Side-chain swaps in an antibody Fv against a Phage Tail Collar domain protein

The target was a Phage Tail Collar domain protein from Azospirillum lipoferum, possibly a single domain of the full protein. The site comprised a short helical stretch and neighbouring loops, one of them rich in tyrosine. All structures and binding changes described here were computed predictions, not experimental observations.

Target sequence: MMEYLISDIILLACSYVPESFLPCDGSIVPIAQYQALYSLIGTQYGGDGRTTFGLPNLKGKEPLPTLHYVICYNGYYPPRPA

Starting Fv: VH: DVQLQESGPSLVKPSQTLSLTCSVTGDSRRIPVWSWIRKFPGNRLEYMGYVYIRGDPYYNPSLKSRISITRDTSKNQYYLDLNSVTTEDTATYYCANENLDYWGQGTLVTVSA VL: DIVLTQSPATLSVTPGNSVSLSCRASQSLNKYFHWYQQKSHESPRLLIKYTSRLVSGIPSRFRGRGRGTRFRLSINSVETEDFGMYFCQQGMELPLTFGGGTKLEIK

Computed backbone of the complex, before any changes:
């Protein structure tokens, strides 16, 4: 089984967003649903920091137009350096 | 893989503090946010709040002055304290992860004189 | 707080028949809406996430649909193991809130 860290951004060739990932399209999403991701990325990509926060916007930054970036919201919490 | 287990007293007197522990076994890195939920007699569910792996809690405003959720990362334990209880706090208390897809077994706490 | 209103409160059904449970929200939820089952002496179990995504291990006779403020859970050909309580839950705002439940019982 593959293990991802919350906040991992990966580039995919498949046409769908896999389980546990969100598209890096700059969407404003609810803190209530993505509490752990919010604790890591805050509002640096938008949102009000009360009910919402923003995802990175990497649309148009792909090496080929058929690829897309996604961000992990459900996985291991990144450990801090000792 | 990851299991949650609530523990604490089953009977608490009015005006006392209800104190519960959620113990995590398995790979606790998979549960960065711990939530507490309670179910009243009559099947009403209430989300009580959560704490992050680094200890920033959220509390339901309905409980704000009475609730505390804390953690001890070295013990993989999460704690609920509810102050000044009344008989209306009689409920089954659950701990759960952020997505509410992993729940403990629940523990019934009765508040009675 | 977002209020979720489930109906009916109780639904009696003969095994083999199909049923539909309703949940209405006091404001639009987008897709941030989930269904839980709770059988006697068990903890709540997530059935459907994000309105319509069936959770791994949940039988395909369960189906979720809806949008905005109106959501439904359908169970095709109810089996004896399906009897129990069903709760809806919103993930749009804190505090997370649940519906009052629908009891599915044998007719």
């Amino acid at each position: 089984m593959m293990e991802y860290l919350i906040s991992d951004i990966i580039l995919l060739a498949c046409s769908y967003v896999p389980e546990s990932f969100l598209p890096c399209d700059g969407s404003i999403v609810p803190i209530a649903q993505y509490q752990a991701l919010y604790s890591l990325i805050g509002t640096q990509y938008g949102g009000d920091g009360r009910t919402t926060f923003g995802l990175p916007n990497l649309k148009g930054k792909e090496p080929l137009p058929t690829l897309h970036y996604v961000i992990c919201y459900n996985g291991y919490y990144p450990p801090r350096p000792a | 893989d990851v299991q949650l287990q609530e523990s604490g007293p089953s009977l608490v007197k009015p005006s006392q503090t209800l104190s519960l522990t959620c113990s995590v076994t398995g790979d606790s890195r998979r549960i960065p946010v711990w939530s507490w939920i309670r179910k009243f007699p009559g099947n009403r569910l209430e989300y009580m709040g959560y704490v992050y792996i680094r200890g920033d809690p959220y509390y339901n405003p309905s409980l704000k002055s009475r609730i505390s959720i804390t953690r001890d990362t070295s013990k993989n334990q999460y704690y609920l304290d509810l102050n000044s209880v009344t008989t209306e706090d009689t409920a089954t208390y659950y701990c759960a992860n952020e997505n509410l897809d992993y729940w403990g077994q629940g523990t019934l706490v009765t508040v009675s004189a | 707080d977002i209020v979720l209103t489930q109906s009916p409160a109780t639904l009696s059904v003969t095994p083999g028949n199909s049923v539909s449970l309703s949940c209405r929200a006091s404001q639009s939820l987008n897709k941030y809406f989930h269904w839980y089952q709770q059988k006697s002496h068990e903890s709540p179990r997530l059935l459907i996430k994000y309105t319509s995504r069936l959770v791994s291990g949940i039988p395909s006779r369960f189906r979720g649909r809806g949008r905005g403020t109106r959501f439904r859970l359908s169970i095709n050909s109810v089996e004896t193991e399906d009897f129990g309580m069903y709760f809806c839950q919103q993930g749009m705002e804190l505090p997370l809130t649940f519906g009052g439940g629908t009891k599915l019982e044998i007719k």

Binder residues carry the prefix HC (heavy chain) or LC (light chain), and unprefixed residues belong to the target. Numbering runs sequentially along each chain and follows no antibody scheme.

In the starting model, the light chain gathered around Ala32 and Gln33 of the target helix. The heavy chain covered Gln35, Ala36 and Ser39 and reached the loop bearing Tyr76 and Tyr77. Each variant was compared with the reference, meaning the best design up to that point.

1. HC R54D was predicted to strengthen binding. In CDR-H2, HC Arg54 had placed its positive charge close to Arg80, whereas the aspartate formed a salt bridge with that residue. Relief of the repulsion probably explained the gain, which came despite the loss of a hydrogen bond from LC Tyr50 to Gln33. This variant became the reference.

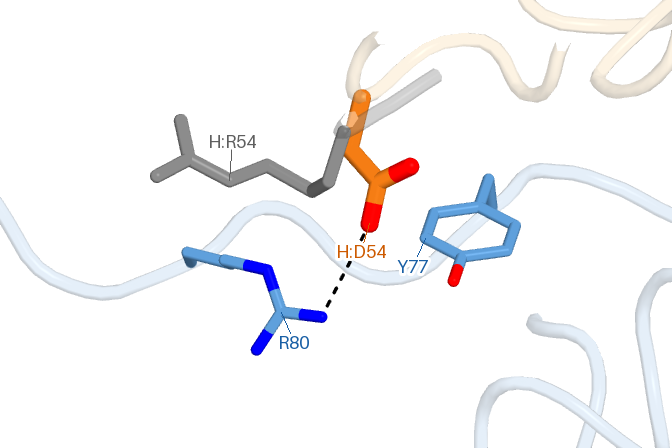
HC R54D beside Tyr77 and Arg80, with the old side chain in gray, the new one in orange and target residues in blue. Only one of the repeated predictions is pictured each time, with dashes for its possible hydrogen bonds; the description keeps to bonds found in a majority of the models.

2. HC Y50A + LC Y32Q + LC Y50H + LC E93D was predicted to weaken binding greatly and was discarded. HC Tyr50 had rested against Gln35, which alanine scarcely reached. In CDR-L1, glutamine retained the contacts of LC Tyr32 with Pro30 and Gln33 but lost Tyr34. LC His50 still lay against Gln33, while the shorter LC Asp93 largely withdrew from Thr51. Reduced aromatic packing was a plausible cause, although no swap was tested alone.

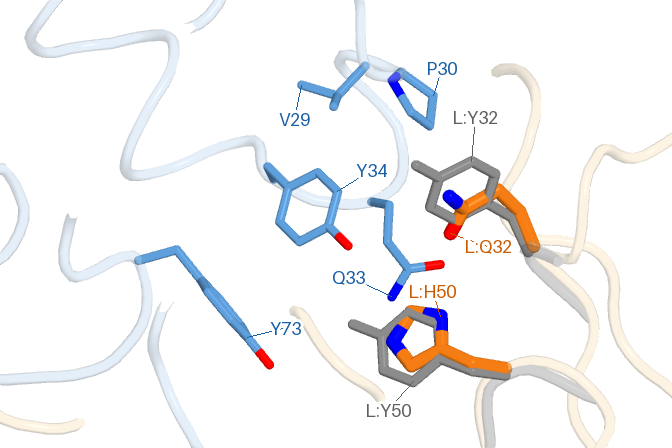
LC Y32Q and LC Y50H with Pro30, Gln33, Tyr34 and Tyr73.

3. HC P32A + HC G55Q + LC R53K + LC G91A was predicted to strengthen binding. HC Ala32 kept the proline's contact with Tyr77 but gave up Ile6 and Ala36. Where glycine had made no stable contact, HC Gln55 leaned on Ser39 and hydrogen-bonded to its backbone. LC Ala91 preserved a backbone hydrogen bond with Gln33 and added packing there. LC Lys53 had no consistent partner, whereas the arginine had grazed Glu19. Elsewhere, HC Asp54 engaged Tyr77 and LC Tyr50 recovered its bond to Gln33. Filling space beside the former glycines may have helped, but the credit belonged to the set, which was carried forward whole.

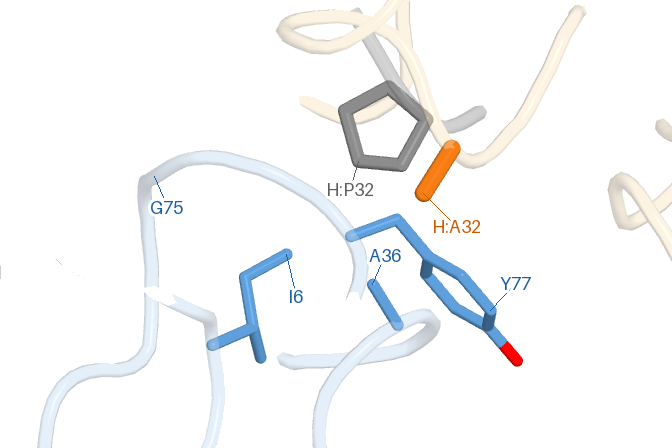
HC P32A with Ile6, Ala36, Gly75 and Tyr77.

4. With HC R29P + HC V33I + HC Y52R + LC L94F, binding was predicted to weaken sharply, and the reference stood. HC Pro29, HC Ile33 and LC Phe94 reproduced their predecessors' contacts. HC Arg52 stayed against Ser39 but lost the tyrosine's packing and hydrogen bond at Gln35. HC Gln55 also released Ser39, and HC Asp27 lost its bond to Tyr76. A flexible, charged side chain may have fitted poorly beside the helix, though the other swaps could have contributed.

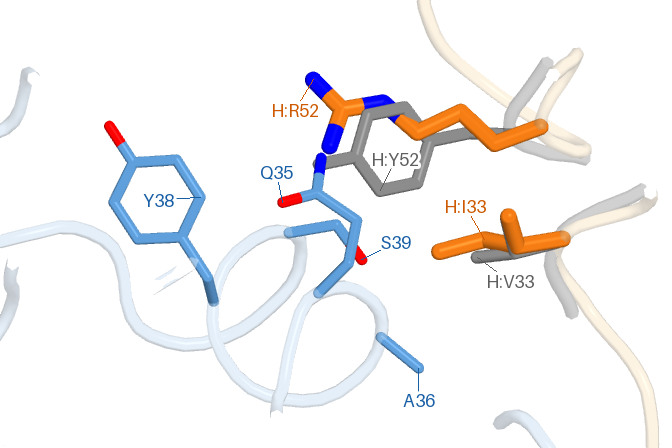
HC Y52R and HC V33I with Gln35, Ala36, Tyr38 and Ser39.

5. HC R30K + HC D54S + LC Y32G + LC L96Y was predicted to weaken binding severely and was dropped. In the reference, HC Arg30 lay against Tyr76, HC Asp54 engaged Tyr77 and Arg80, LC Tyr32 covered Pro30, Gln33 and Tyr34, and LC Leu96 met Ala32. The variant could not be placed reliably on the target, so its contacts offered no explanation.

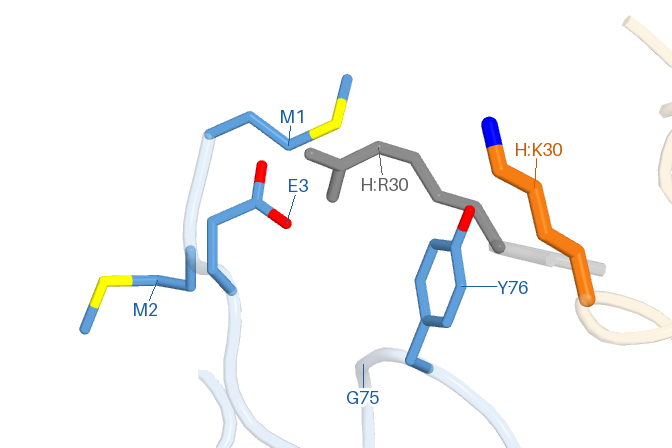
HC R30K with Met1, Glu3, Gly75 and Tyr76.

6. LC L96R left predicted binding about the same. This CDR-L3 swap exchanged leucine packing against Ala32 for a hydrogen bond to that residue's backbone, and HC Tyr47 gained a bond to Gln35. The polar gains may only have offset the lost packing and the cost of desolvating arginine. The leucine was retained.

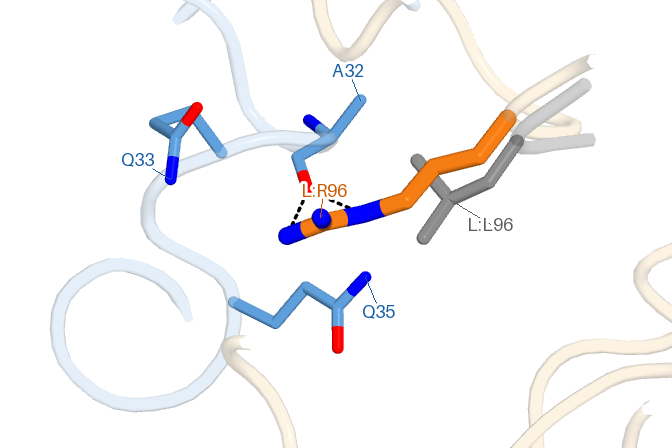
LC L96R with Ala32, Gln33 and Gln35.

7. HC V33L + HC D54E + LC Y50D + LC L94Y was predicted to weaken binding and was not adopted. HC Leu33 held Gln35 but lost Ala36. HC Glu54 kept the salt bridge to Arg80 without the hydrogen bond to Tyr77. LC Asp50 still bonded to Gln33 but lacked the tyrosine's packing there and its bond to Tyr73, while LC Tyr94 met Ala32 as leucine had. HC Tyr52 rearranged its contacts, and HC Gln55 left Ser39. A poorer fit around the helix seemed likely but could not be assigned to one swap.

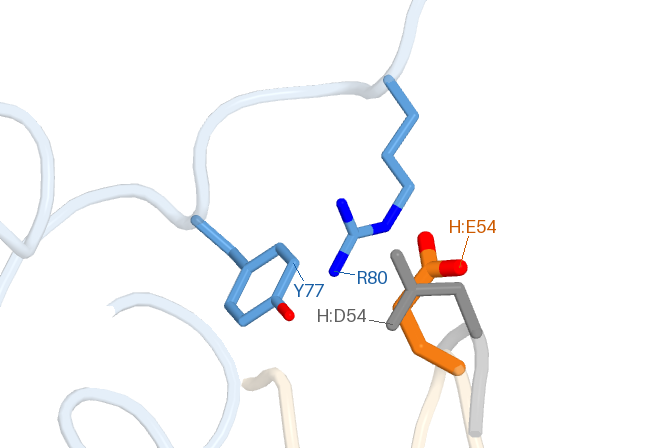
HC D54E with Tyr77 and Arg80.

8. Predicted binding was essentially unchanged by HC Q55E. The glutamate abandoned the glutamine's contacts with Ser39 for a salt bridge to Arg80, and HC Asp54 lost its hydrogen bond to Tyr77. Because Arg80 already had an acidic partner, another may have added little. The glutamine stayed.

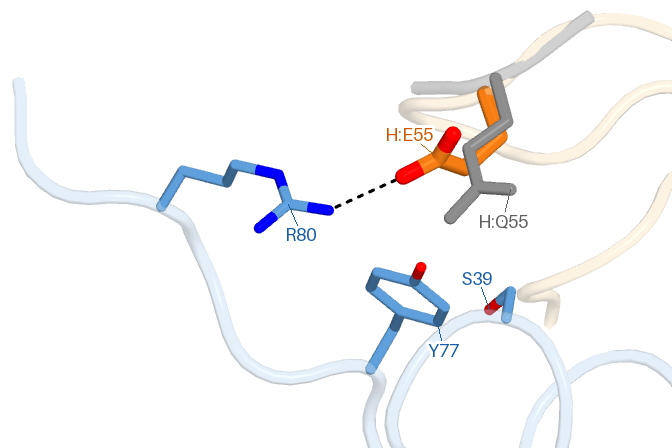
HC Q55E with Ser39, Tyr77 and Arg80.

9. HC N99S made no appreciable difference to predicted binding and was not kept. The CDR-H3 asparagine had only brushed Gln33 and Asn74, and serine made no lasting contact, so there was apparently little to lose.

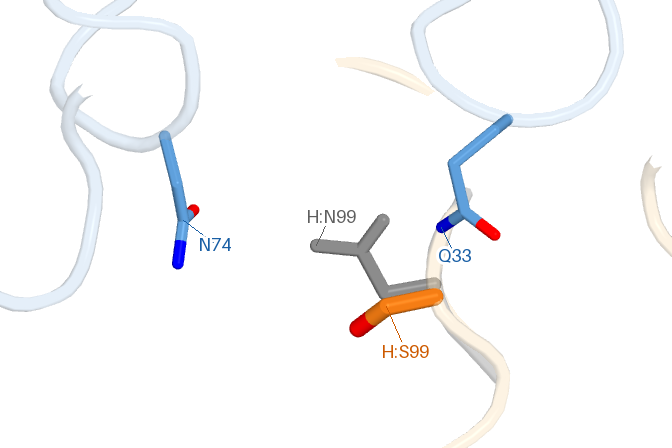
HC N99S with Gln33 and Asn74.

10. HC D54G + HC E98D + LC Y32P + LC L96N was predicted to weaken binding greatly. In CDR-H3, HC Glu98 had packed against Gln35 and Ala36 and hydrogen-bonded to their backbone, but aspartate, a methylene shorter, hardly reached them. HC Gly54 offered only a backbone hydrogen bond to Arg80, LC Pro32 lost Tyr34, and LC Asn96 drew back from Ala32. HC Tyr52 also lost Gln35. This broad loosening around the helix probably outweighed new contacts, including a salt bridge from LC Lys53 to Glu19. The reference was unchanged.

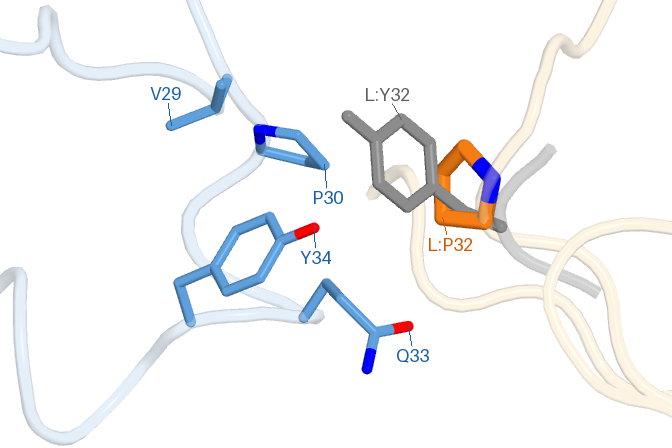
LC Y32P with Val29, Pro30, Gln33 and Tyr34.

11. For HC R30Y + LC Y32E + LC A91R + LC L94G, the prediction was much weaker binding, and the variant was set aside. The Fv shifted on the target, and HC Asp27, HC Arg29 and the new HC Tyr30 no longer held Tyr76. LC Glu32 kept only Gln33, and LC Gly94 barely reached Ala32. LC Arg91 bonded to Gln35 in place of the alanine's backbone bond and packing at Gln33. Its bulk may have displaced the Fv, but that effect was not isolated.

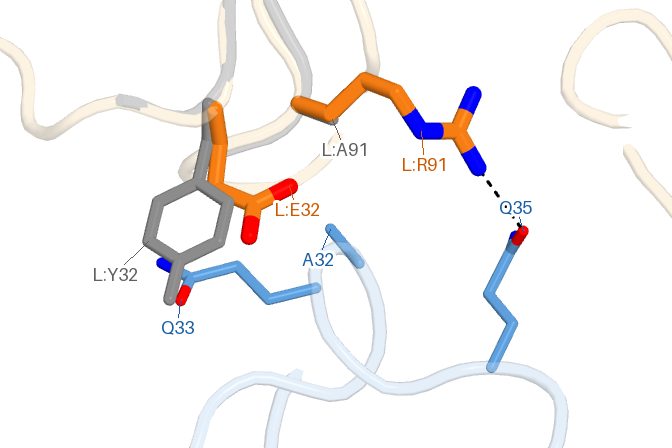
LC Y32E and LC A91R with Ala32, Gln33 and Gln35, the old binder superimposed on the new pose.

12. HC Y52I was predicted to strengthen binding and entered the reference. The CDR-H2 tyrosine had contacted Gln35 and Ser39 and hydrogen-bonded to the Gln35 backbone, whereas isoleucine settled against Tyr77. LC Lys53 gained a salt bridge to Glu19, while HC Asp54 lost its contacts with Tyr77 and Arg80. A branched hydrocarbon against the aromatic ring may have been worth more than the polar contacts surrendered.

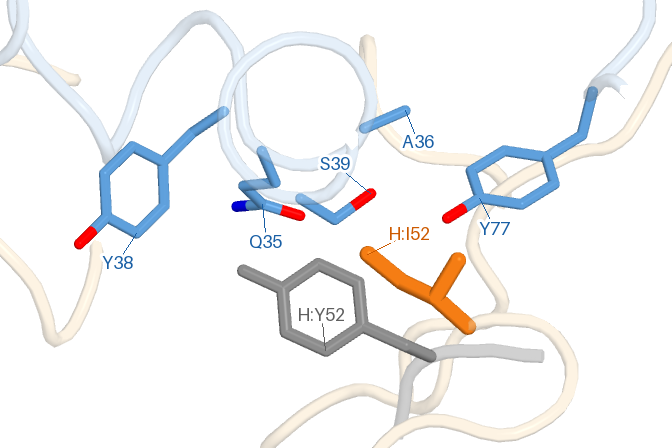
HC Y52I with Gln35, Ser39 and Tyr77.

13. With HC I52D, binding was predicted to weaken, so the isoleucine remained. Aspartate lost the packing against Tyr77 and only skimmed Ser39, and LC Glu93 left Thr51. The salt bridge from HC Asp54 to Arg80 returned without making up the difference, suggesting that nonpolar contact at HC position 52 mattered more than that charge pair.

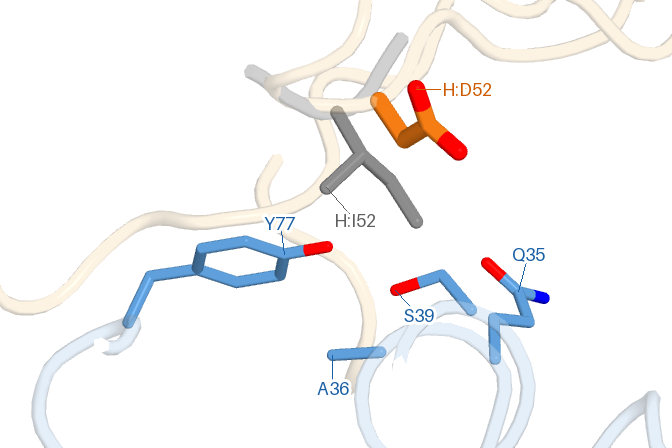
HC I52D with Gln35, Ser39 and Tyr77.

14. LC E93L was predicted to leave binding much as it was and was not carried forward. Glutamate and leucine both lay against Thr51, so this CDR-L3 contact apparently did not require a charge. The salt bridge from LC Lys53 to Glu19 disappeared at no evident cost.

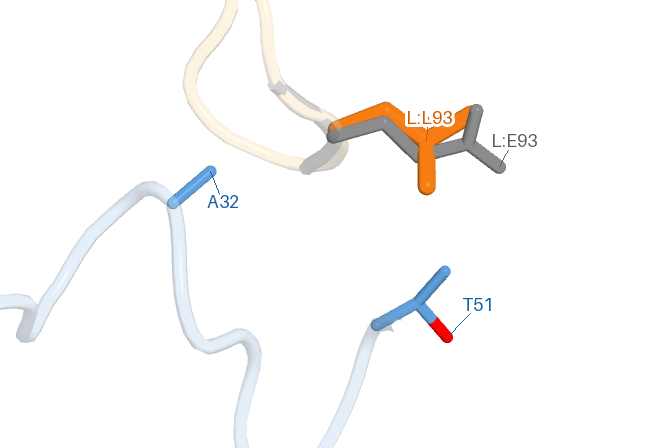
LC E93L with Ala32 and Thr51.

15. LC K53R, a return to the starting residue, had no clear effect on predicted binding. Either basic side chain in CDR-L2 formed a salt bridge with Glu19, which likely made them interchangeable. A new hydrogen bond from HC Arg29 to Tyr76 brought no apparent benefit, and the lysine was kept.

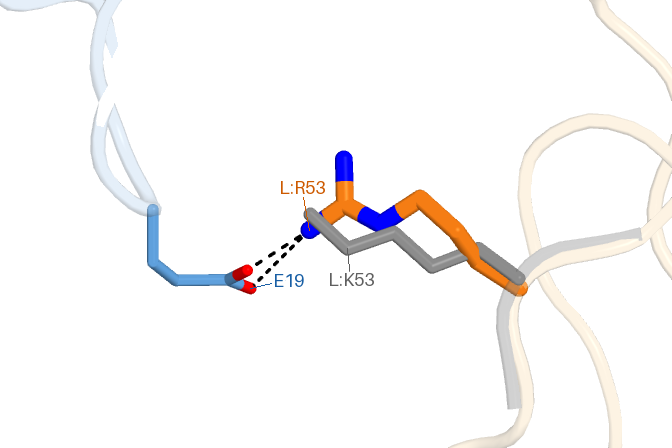
LC K53R with Glu19.

The best design was variant 12, which differed from the start by HC P32A + HC Y52I + HC R54D + HC G55Q + LC R53K + LC G91A. It was predicted to bind far more strongly than the starting Fv, and its interface was modelled with confidence.

Final Fv: VH: DVQLQESGPSLVKPSQTLSLTCSVTGDSRRIAVWSWIRKFPGNRLEYMGYVIIDQDPYYNPSLKSRISITRDTSKNQYYLDLNSVTTEDTATYYCANENLDYWGQGTLVTVSA VL: DIVLTQSPATLSVTPGNSVSLSCRASQSLNKYFHWYQQKSHESPRLLIKYTSKLVSGIPSRFRGRGRGTRFRLSINSVETEDFGMYFCQQAMELPLTFGGGTKLEIK

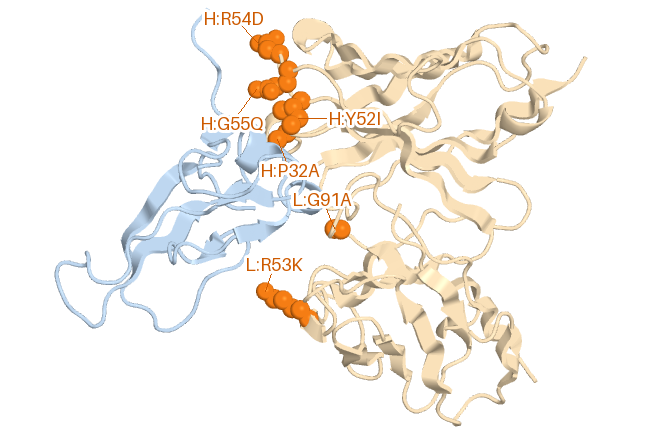
The final complex, with the target in pale blue, the binder in pale orange and side chains that differ from the start as orange spheres.

The predictions favored a binder that gripped both the helix and the tyrosine-rich loop. The clearest evidence came from single swaps in CDR-H2. HC position 52 did best with a branched nonpolar residue against Tyr77. HC position 54 did better with aspartate than arginine, probably because it avoided repelling Arg80, since the salt bridge itself proved dispensable.

In the best model, HC Ala32, HC Ile53 and HC Gln55 also met Tyr77, while HC Asp27, HC Arg29 and HC Arg30 held Tyr76. Around the helix, the predictions favored tyrosines at LC 32, LC 50 and HC 50, a small residue at LC 91 with a backbone bond to Gln33, and a glutamate at HC 98 long enough to reach the target backbone. These helix preferences were less certain because they rested on combined swaps. LC positions 53, 93 and 96 and HC positions 55 and 99 tolerated the single swaps tried. The predictions disfavored a charge at HC 52, a positive charge facing Arg80, and combinations that stripped aromatic packing from the helix or put a bulky residue at LC 91.